A binder at this site on a DUF2190 family protein has to deal with mixed chemistry: small nonpolar side chains such as A21 and A24, an aromatic F116, exposed backbone, and the charges of D57, K94 and D114. Covering the nonpolar parts means displacing water, and any polar group buried along the way needs a new partner.

The target is: MAVTHVSYTPAQNVTVKAQGALSASTFVTISADVSGRNPVVKTAAAGNMAFGVPAHDVADGGHVMVYRSGHIVTVAATGSLTAGDIVAAGSNGKAVKLTEGTAPAGVAVSTAADGFVQVALG

The starting nanobody is: EVQLVESGGGLVRAGGSLRLSCAASLRSPSLSIHAMGWFRQDPGKEREFVAAILWAIGDTSYPDSVKGRFTISKDNARNAVYLQMNNLKPEDTAVYYCAVILSGPGLNRQWQYWGQGTQVTVSS

Here is the predicted structure of the unmutated complex.
């Protein structure tokens, strides 16, 4: 019986180095080569592949844990989203409804309300 | 954990302008602001989101009903936000509330603390 080899344990904390200030509850994307052991990220632009969502605000050059796939987190939202909608990174790392095949970041698990939406990161 | 003090409300004719202010007094030096925003509410109706600003990156959000007419801004030194309201319409009449999301342990992603509100009345 063939088995799938697993190289890494899922849901491990990933600490990133910030390129520019980062906000909690916004998507970030990979922006440079790793710095030591730390991926380097910036606030995502529209259409970027989301790497994750920072756990807290951090200044340029600082380090922060990023929530990755398997987490349900609150993300700042642009426009209308309802539970079940596929979510992508939009301008300034905000969650937007994905309408055509680009880079999905997850699935909305709530309606967007008061500037925020809950997203199951995918 | 925080007190919010709003000011700047009043009576203005349609087409006019008002500027609301809200200062946050943090009760502990370990507290920091993640986001501040403005909401409004007519009696008997649900609260409506008006504007928000993310503290770390300065990003602003508005619903379509006020986009282009209202501008939120912040003053980091004073822990304050402002709402510049231009081209006011009678439909903008409401009590305006300042709100804050603090950074801290746990998932502080809901608007947590609210001011007492300031009345804005726009007459025809």
């Amino acid at each position: 019986m063939a088995v799938t080899h697993v190289s890494y344990t899922p849901a491990q904390n990933v600490t990133v180095k910030a390129q520019g200030a980062l906000s909690a509850s916004t998507f970030v994307t990979i922006s440079a080569d790793v710095s030591g052991r730390n991926p380097v990220v910036k606030t995502a632009a529209a259409g970027n592949m989301a790497f994750g969502v920072p756990a807290h605000d951090v200044a340029d050059g600082g380090h922060v844990m990023v929530y990755r796939s398997g987490h349900i987190v609150t993300v700042a939202a642009t426009g209308s989203l309802t539970a079940g909608d596929i979510v992508a990174a939009g301008s300034n790392g905000k969650a937007v409804k994905l309408t055509e095949g680009t880079a999905p970041a997850g699935v909305a698990v709530s309606t967007a309300a008061d500037g925020f939406v809950q997203v199951a990161l995918g | 954990e925080v007190q919010l003090v709003e000011s700047g409300g009043g009576l203005v004719r349609a087409g006019g302008s008002l500027r609301l202010s809200c200062a946050a007094s943090l009760r502990s030096p370990s507290l920091s602001i993640h986001a501040m925003g403005w909401f409004r509410q007519d009696p008997g109706k649900e609260r409506e989101f008006v504007a928000a600003i993310l503290w770390a990156i300065g990003d602003t959000s508005y619903p379509d009903s006020v986009k282009g007419r209202f501008t939120i801004s912040k003053d980091n030194a004073r822990n304050a936000v402002y709402l510049q309201m231009n081209n006011l319409k009678p439909e903008d009449t409401a009590v305006y509330y300042c709100a804050v999301i603090l950074s801290g342990p746990g998932l502080n992603r809901q608007w947590q603390y609210w001011g007492q509100g300031t009345q804005v009345t726009v007459s025809s």

Residues are numbered sequentially along each chain, not by an antibody scheme. Every structure and binding outcome here is computed, not measured. Each variant is compared with the best design so far, called the parent sequence.

The first variant makes the CDR2 replacements A56M and I57Q. Binder A56 rests against target S23 and D57, while I57 covers target A21, L22 and S23. Predicted binding is much weaker, and no reliable pose emerges. Putting an amide on that largely nonpolar patch may be costly, though methionine could share the blame.

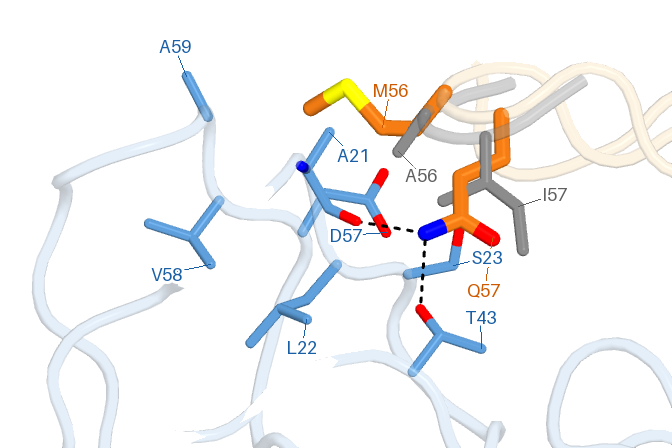
A56M and I57Q near target A21, L22, S23 and D57, with old side chains gray, new ones orange and target residues blue. Dashes in these pictures mark polar contacts in a single prediction; the text follows the consensus of the predictions, so the two can differ.

Next come I57T and D59Y. Besides I57, this changes the aspartate that hydrogen-bonds to target N92 and forms a salt bridge with target K94. Predicted affinity decreases sharply, again without a dependable pose. Threonine offers less nonpolar surface and tyrosine cannot supply the charge, so either could be responsible.

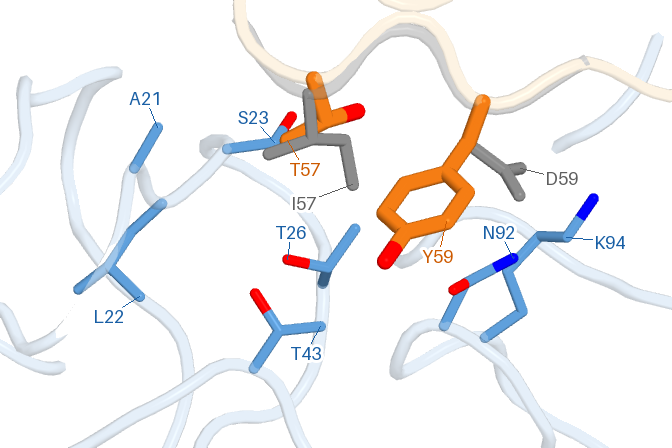
I57T and D59Y, overlaid on the earlier design's pose, near target A21, L22, N92 and K94.

A56I is paired with S61N, which replaces a serine hydrogen-bonded to target K94. Predicted binding is stronger, and this becomes the parent sequence. I56 keeps alanine's contacts and also reaches target A21 and V58, while N61 bonds to the backbone of target A77. Fuller nonpolar coverage and the new bond are both plausible contributors.

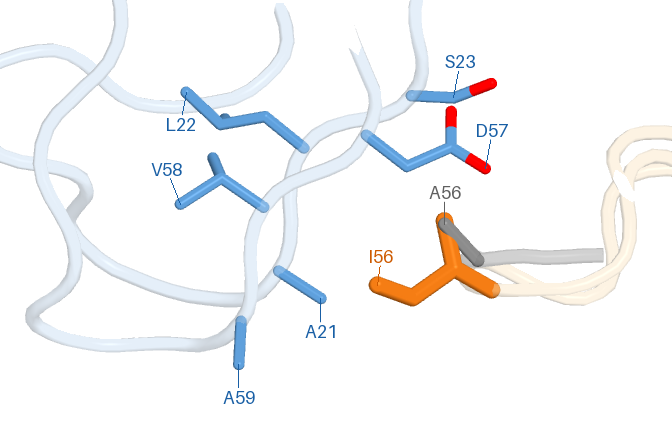
A56I near target A21, S23, D57 and V58.

I56L reshapes that isoleucine, and S103N changes a CDR3 serine that only grazes target D57. The predicted effect is negative. L56 loses contact with target S23, while N103 stays marginal. Since leucine and isoleucine are isomers, this suggests that shape matters as well as hydrophobicity.

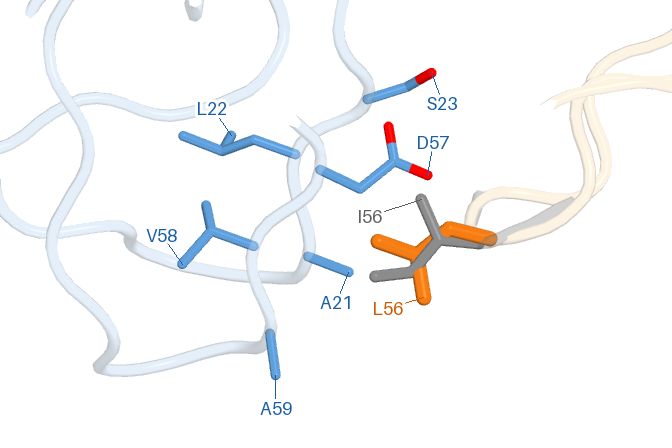
I56L near target A21, S23, D57 and V58.

Also in CDR3, L107I alters a residue with no lasting target contact, and R109L removes an arginine that hydrogen-bonds to target S25 and leans on T74. Predicted binding is reduced. Neither new side chain engages the target consistently, so arginine's contacts apparently go uncompensated.

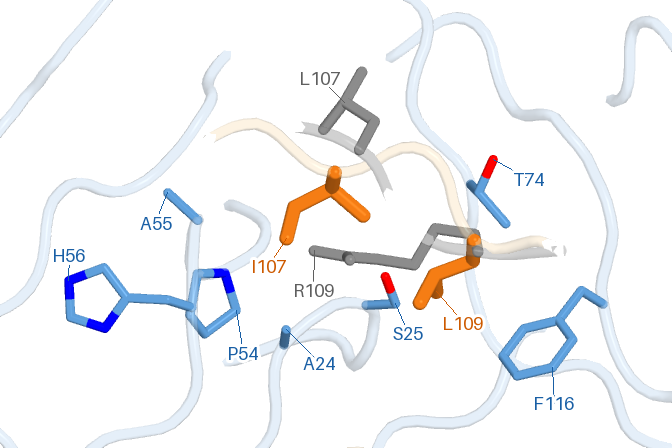
L107I and R109L near target A24, S25, T74 and F116.

Another variant combines S103N, at the fringe of target D57, with R109G, again giving up the bond to S25. Predicted affinity increases, and both replacements join the parent sequence. N103 now sits against target D57, G109 only brushes T74 and F116, and binder N108 gains a backbone hydrogen bond to T74. Glycine may let the loop settle into a position that larger residues hinder, although its contribution is not isolated.

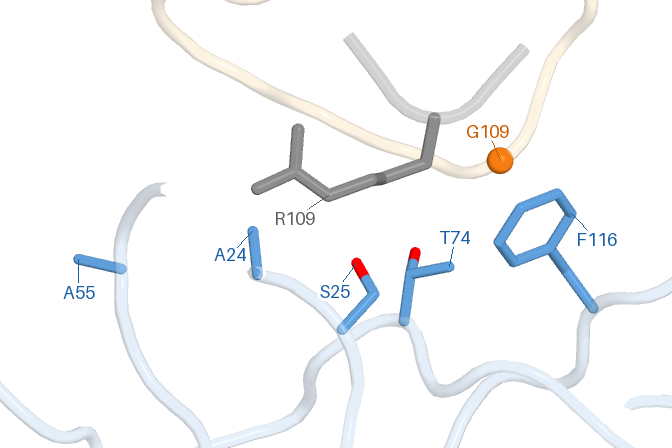
R109G near target S25, T74 and F116.

T60L changes a residue with a backbone hydrogen bond to target K94, and Q110R changes one with no stable target contact. Predicted binding is improved, so both are carried forward. L60 keeps the backbone bond and R110 finds no regular partner. The contacts do not explain this gain.

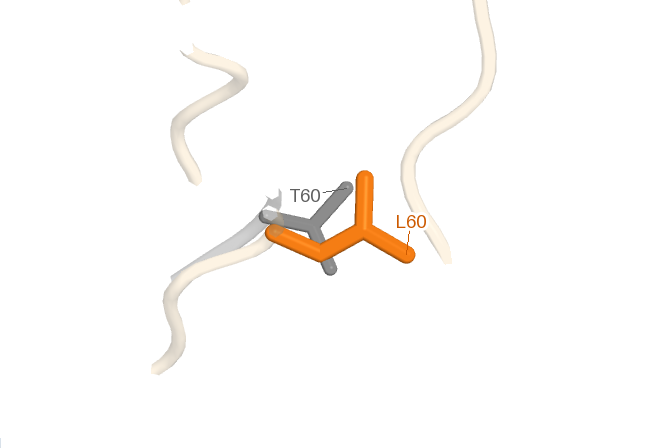
T60L, with no target residue close enough to be drawn.

I56N makes the residue over target A21 and V58 polar, while I101W enlarges one that lies against target F116. The pair is predicted to be very harmful, and the complex has no trustworthy pose. Lost nonpolar coverage and crowding by tryptophan are both possible causes.

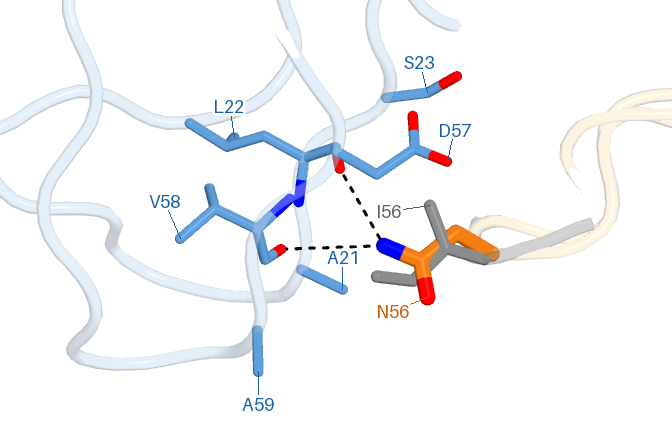
I56N near target A21, S23, D57 and V58.

I56A and N61S restore the starting residues where the parent sequence touches target A21, V58 and A77. Predicted binding is weaker. A56 reaches only target S23 and D57, and S61 returns to K94. This supports the value of I56 and N61 as a pair without separating them.

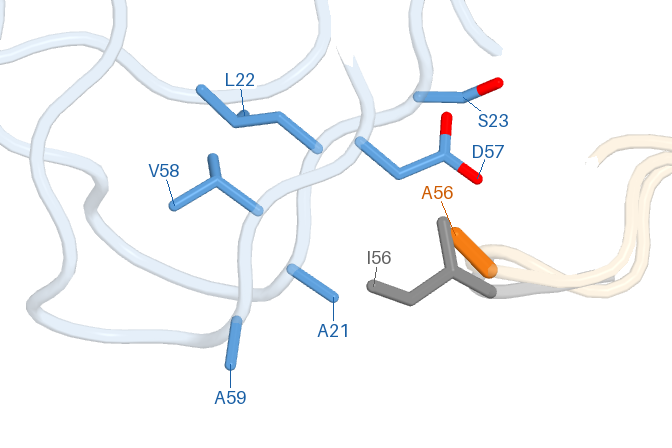
I56A near target A21, S23, D57 and V58.

I56Y puts a ring in place of the isoleucine spanning target A21, S23, D57 and V58. It comes with L107N, at a leucine that now skims target A24, S25 and T74. Predicted affinity decreases greatly. Y56 retains only D57 and V58, and N107 makes no persistent contact. The ring probably suits this spot poorly, but the CDR3 change may also count.

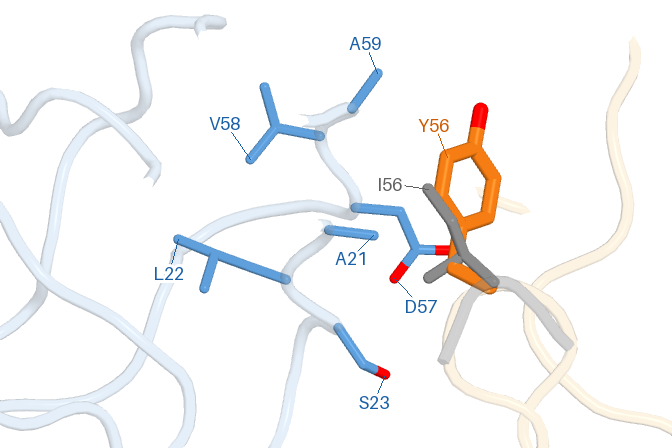
I56Y near target A21, S23, D57 and V58.

D59S removes the charge facing target K94 and N92, and G109L adds a side chain where glycine lightly meets T74 and F116. The predicted effect is strongly negative. S59 still touches N92, but the hydrogen bond and salt bridge are gone. L109 contacts S25 and T74, yet binder N108 loses its backbone bond. Polar anchors in both loops disappear, which likely outweighs the added packing.

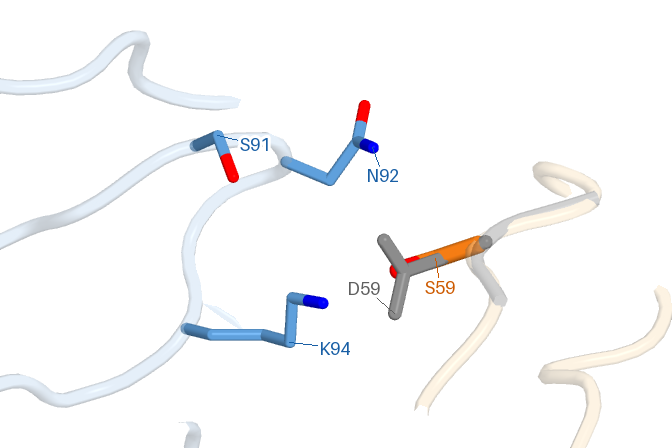
D59S near target S91, N92 and K94.

G109L is then tried with N61S, at the asparagine bonded to target A77. Predicted binding is greatly reduced. S61 switches to K94, and L109 lies against target S25, T74 and F116, again without the N108 backbone bond. That repeated loss suggests leucine displaces the neighboring backbone, even with D59 intact.

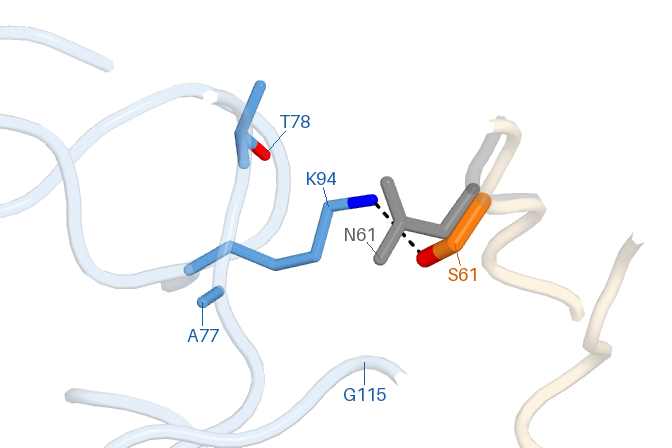
N61S near target A77, T78 and K94.

I56N returns alongside L107W, changing both the contact with target A21 and V58 and the light touch on A24, S25 and T74. Predicted affinity decreases. N56 hydrogen-bonds to the backbone of target L22 and V58 but no longer covers A21 or S23. W107 meets T74 and F116, while the N108 backbone bond is lost. The new interactions seem not to repay those they displace.

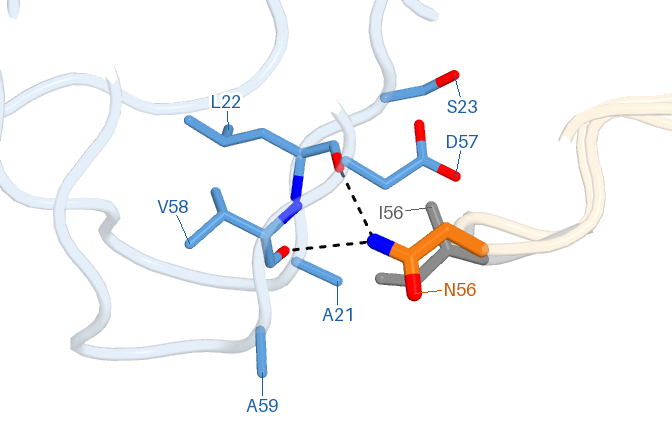
I56N near target A21, L22, D57 and V58.

I56S shrinks the side chain covering target A21 and V58, and G109P stiffens the loop beside T74 and F116. Predicted binding is far weaker. S56 bonds to the L22 backbone and touches D57, while P109 rests on T74 and F116. Binder N108 still hydrogen-bonds to T74, but the backbone bond is gone. Reduced coverage and a constrained loop could each contribute.

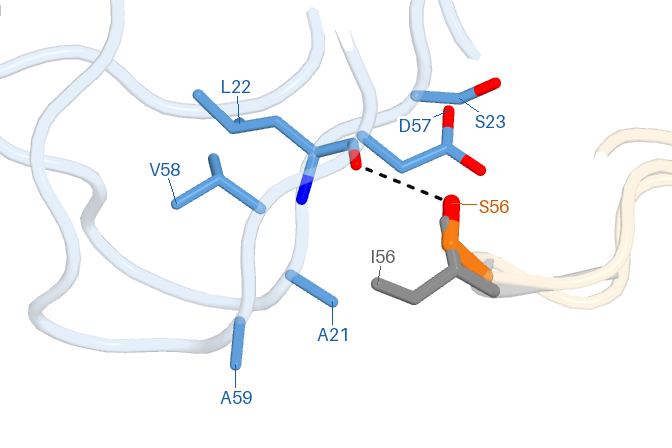
I56S near target L22, S23, D57 and V58.

I56Y and N61F place aromatic rings at the positions contacting target A21, V58 and the A77 backbone. This is predicted to be highly harmful, with no convincing pose. Phenylalanine's side chain cannot reproduce asparagine's hydrogen bond, and the added bulk may obstruct CDR2.

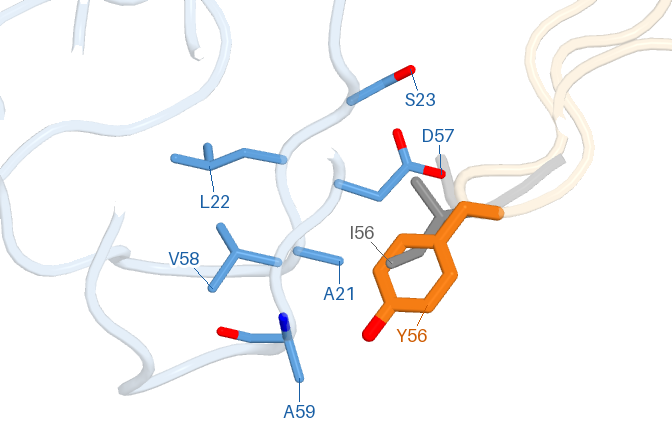
I56Y near target A21, L22, D57 and V58.

I56Q and D59Q put amides in place of the isoleucine over target A21 and the aspartate paired with K94. Predicted binding is reduced. Q56 touches A21, S23 and D57 and bonds to the V58 backbone. Q59 bonds to the N92 backbone and stays against K94, but without a salt bridge. Neutral hydrogen bonds appear to be an incomplete substitute for nonpolar fit and charge pairing.

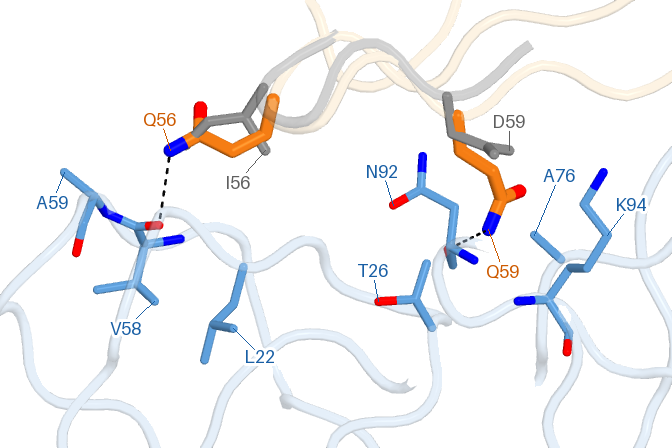
I56Q and D59Q near target L22, V58, N92 and K94.

The best design overall carries A56I, T60L, S61N, S103N, R109G and Q110R. Its predicted binding is much stronger than the starting nanobody's, and its interface is modelled with confidence.

Its sequence is: EVQLVESGGGLVRAGGSLRLSCAASLRSPSLSIHAMGWFRQDPGKEREFVAAILWIIGDLNYPDSVKGRFTISKDNARNAVYLQMNNLKPEDTAVYYCAVILNGPGLNGRWQYWGQGTQVTVSS

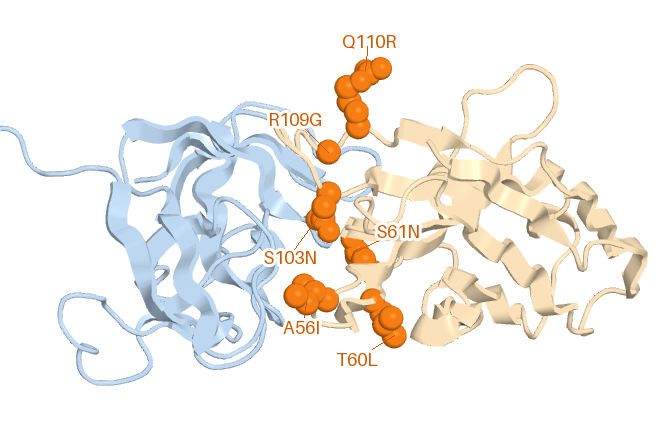
The final complex, with the target pale blue, the binder pale orange and side chains that differ from the start as orange spheres.

For this target, the predictions favor isoleucines at binder positions 56 and 57 to cover target A21 to S23 and V58, an aspartate at 59 for K94 and N92, and an asparagine at 61 for the A77 backbone. In CDR3 they favor glycine at 109, which accompanies the backbone bond between N108 and target T74, with I101 and W111 against F116. Binder H34 engages target A24 and D57, and F39, F49 and W111 gather around D114, though these residues were never varied. Because replacements came in pairs, individual preferences remain inferences. The predictions argue against polar, aromatic or undersized residues at 56, loss of the charge at 59, and leucine or proline at 109, even when these make new contacts.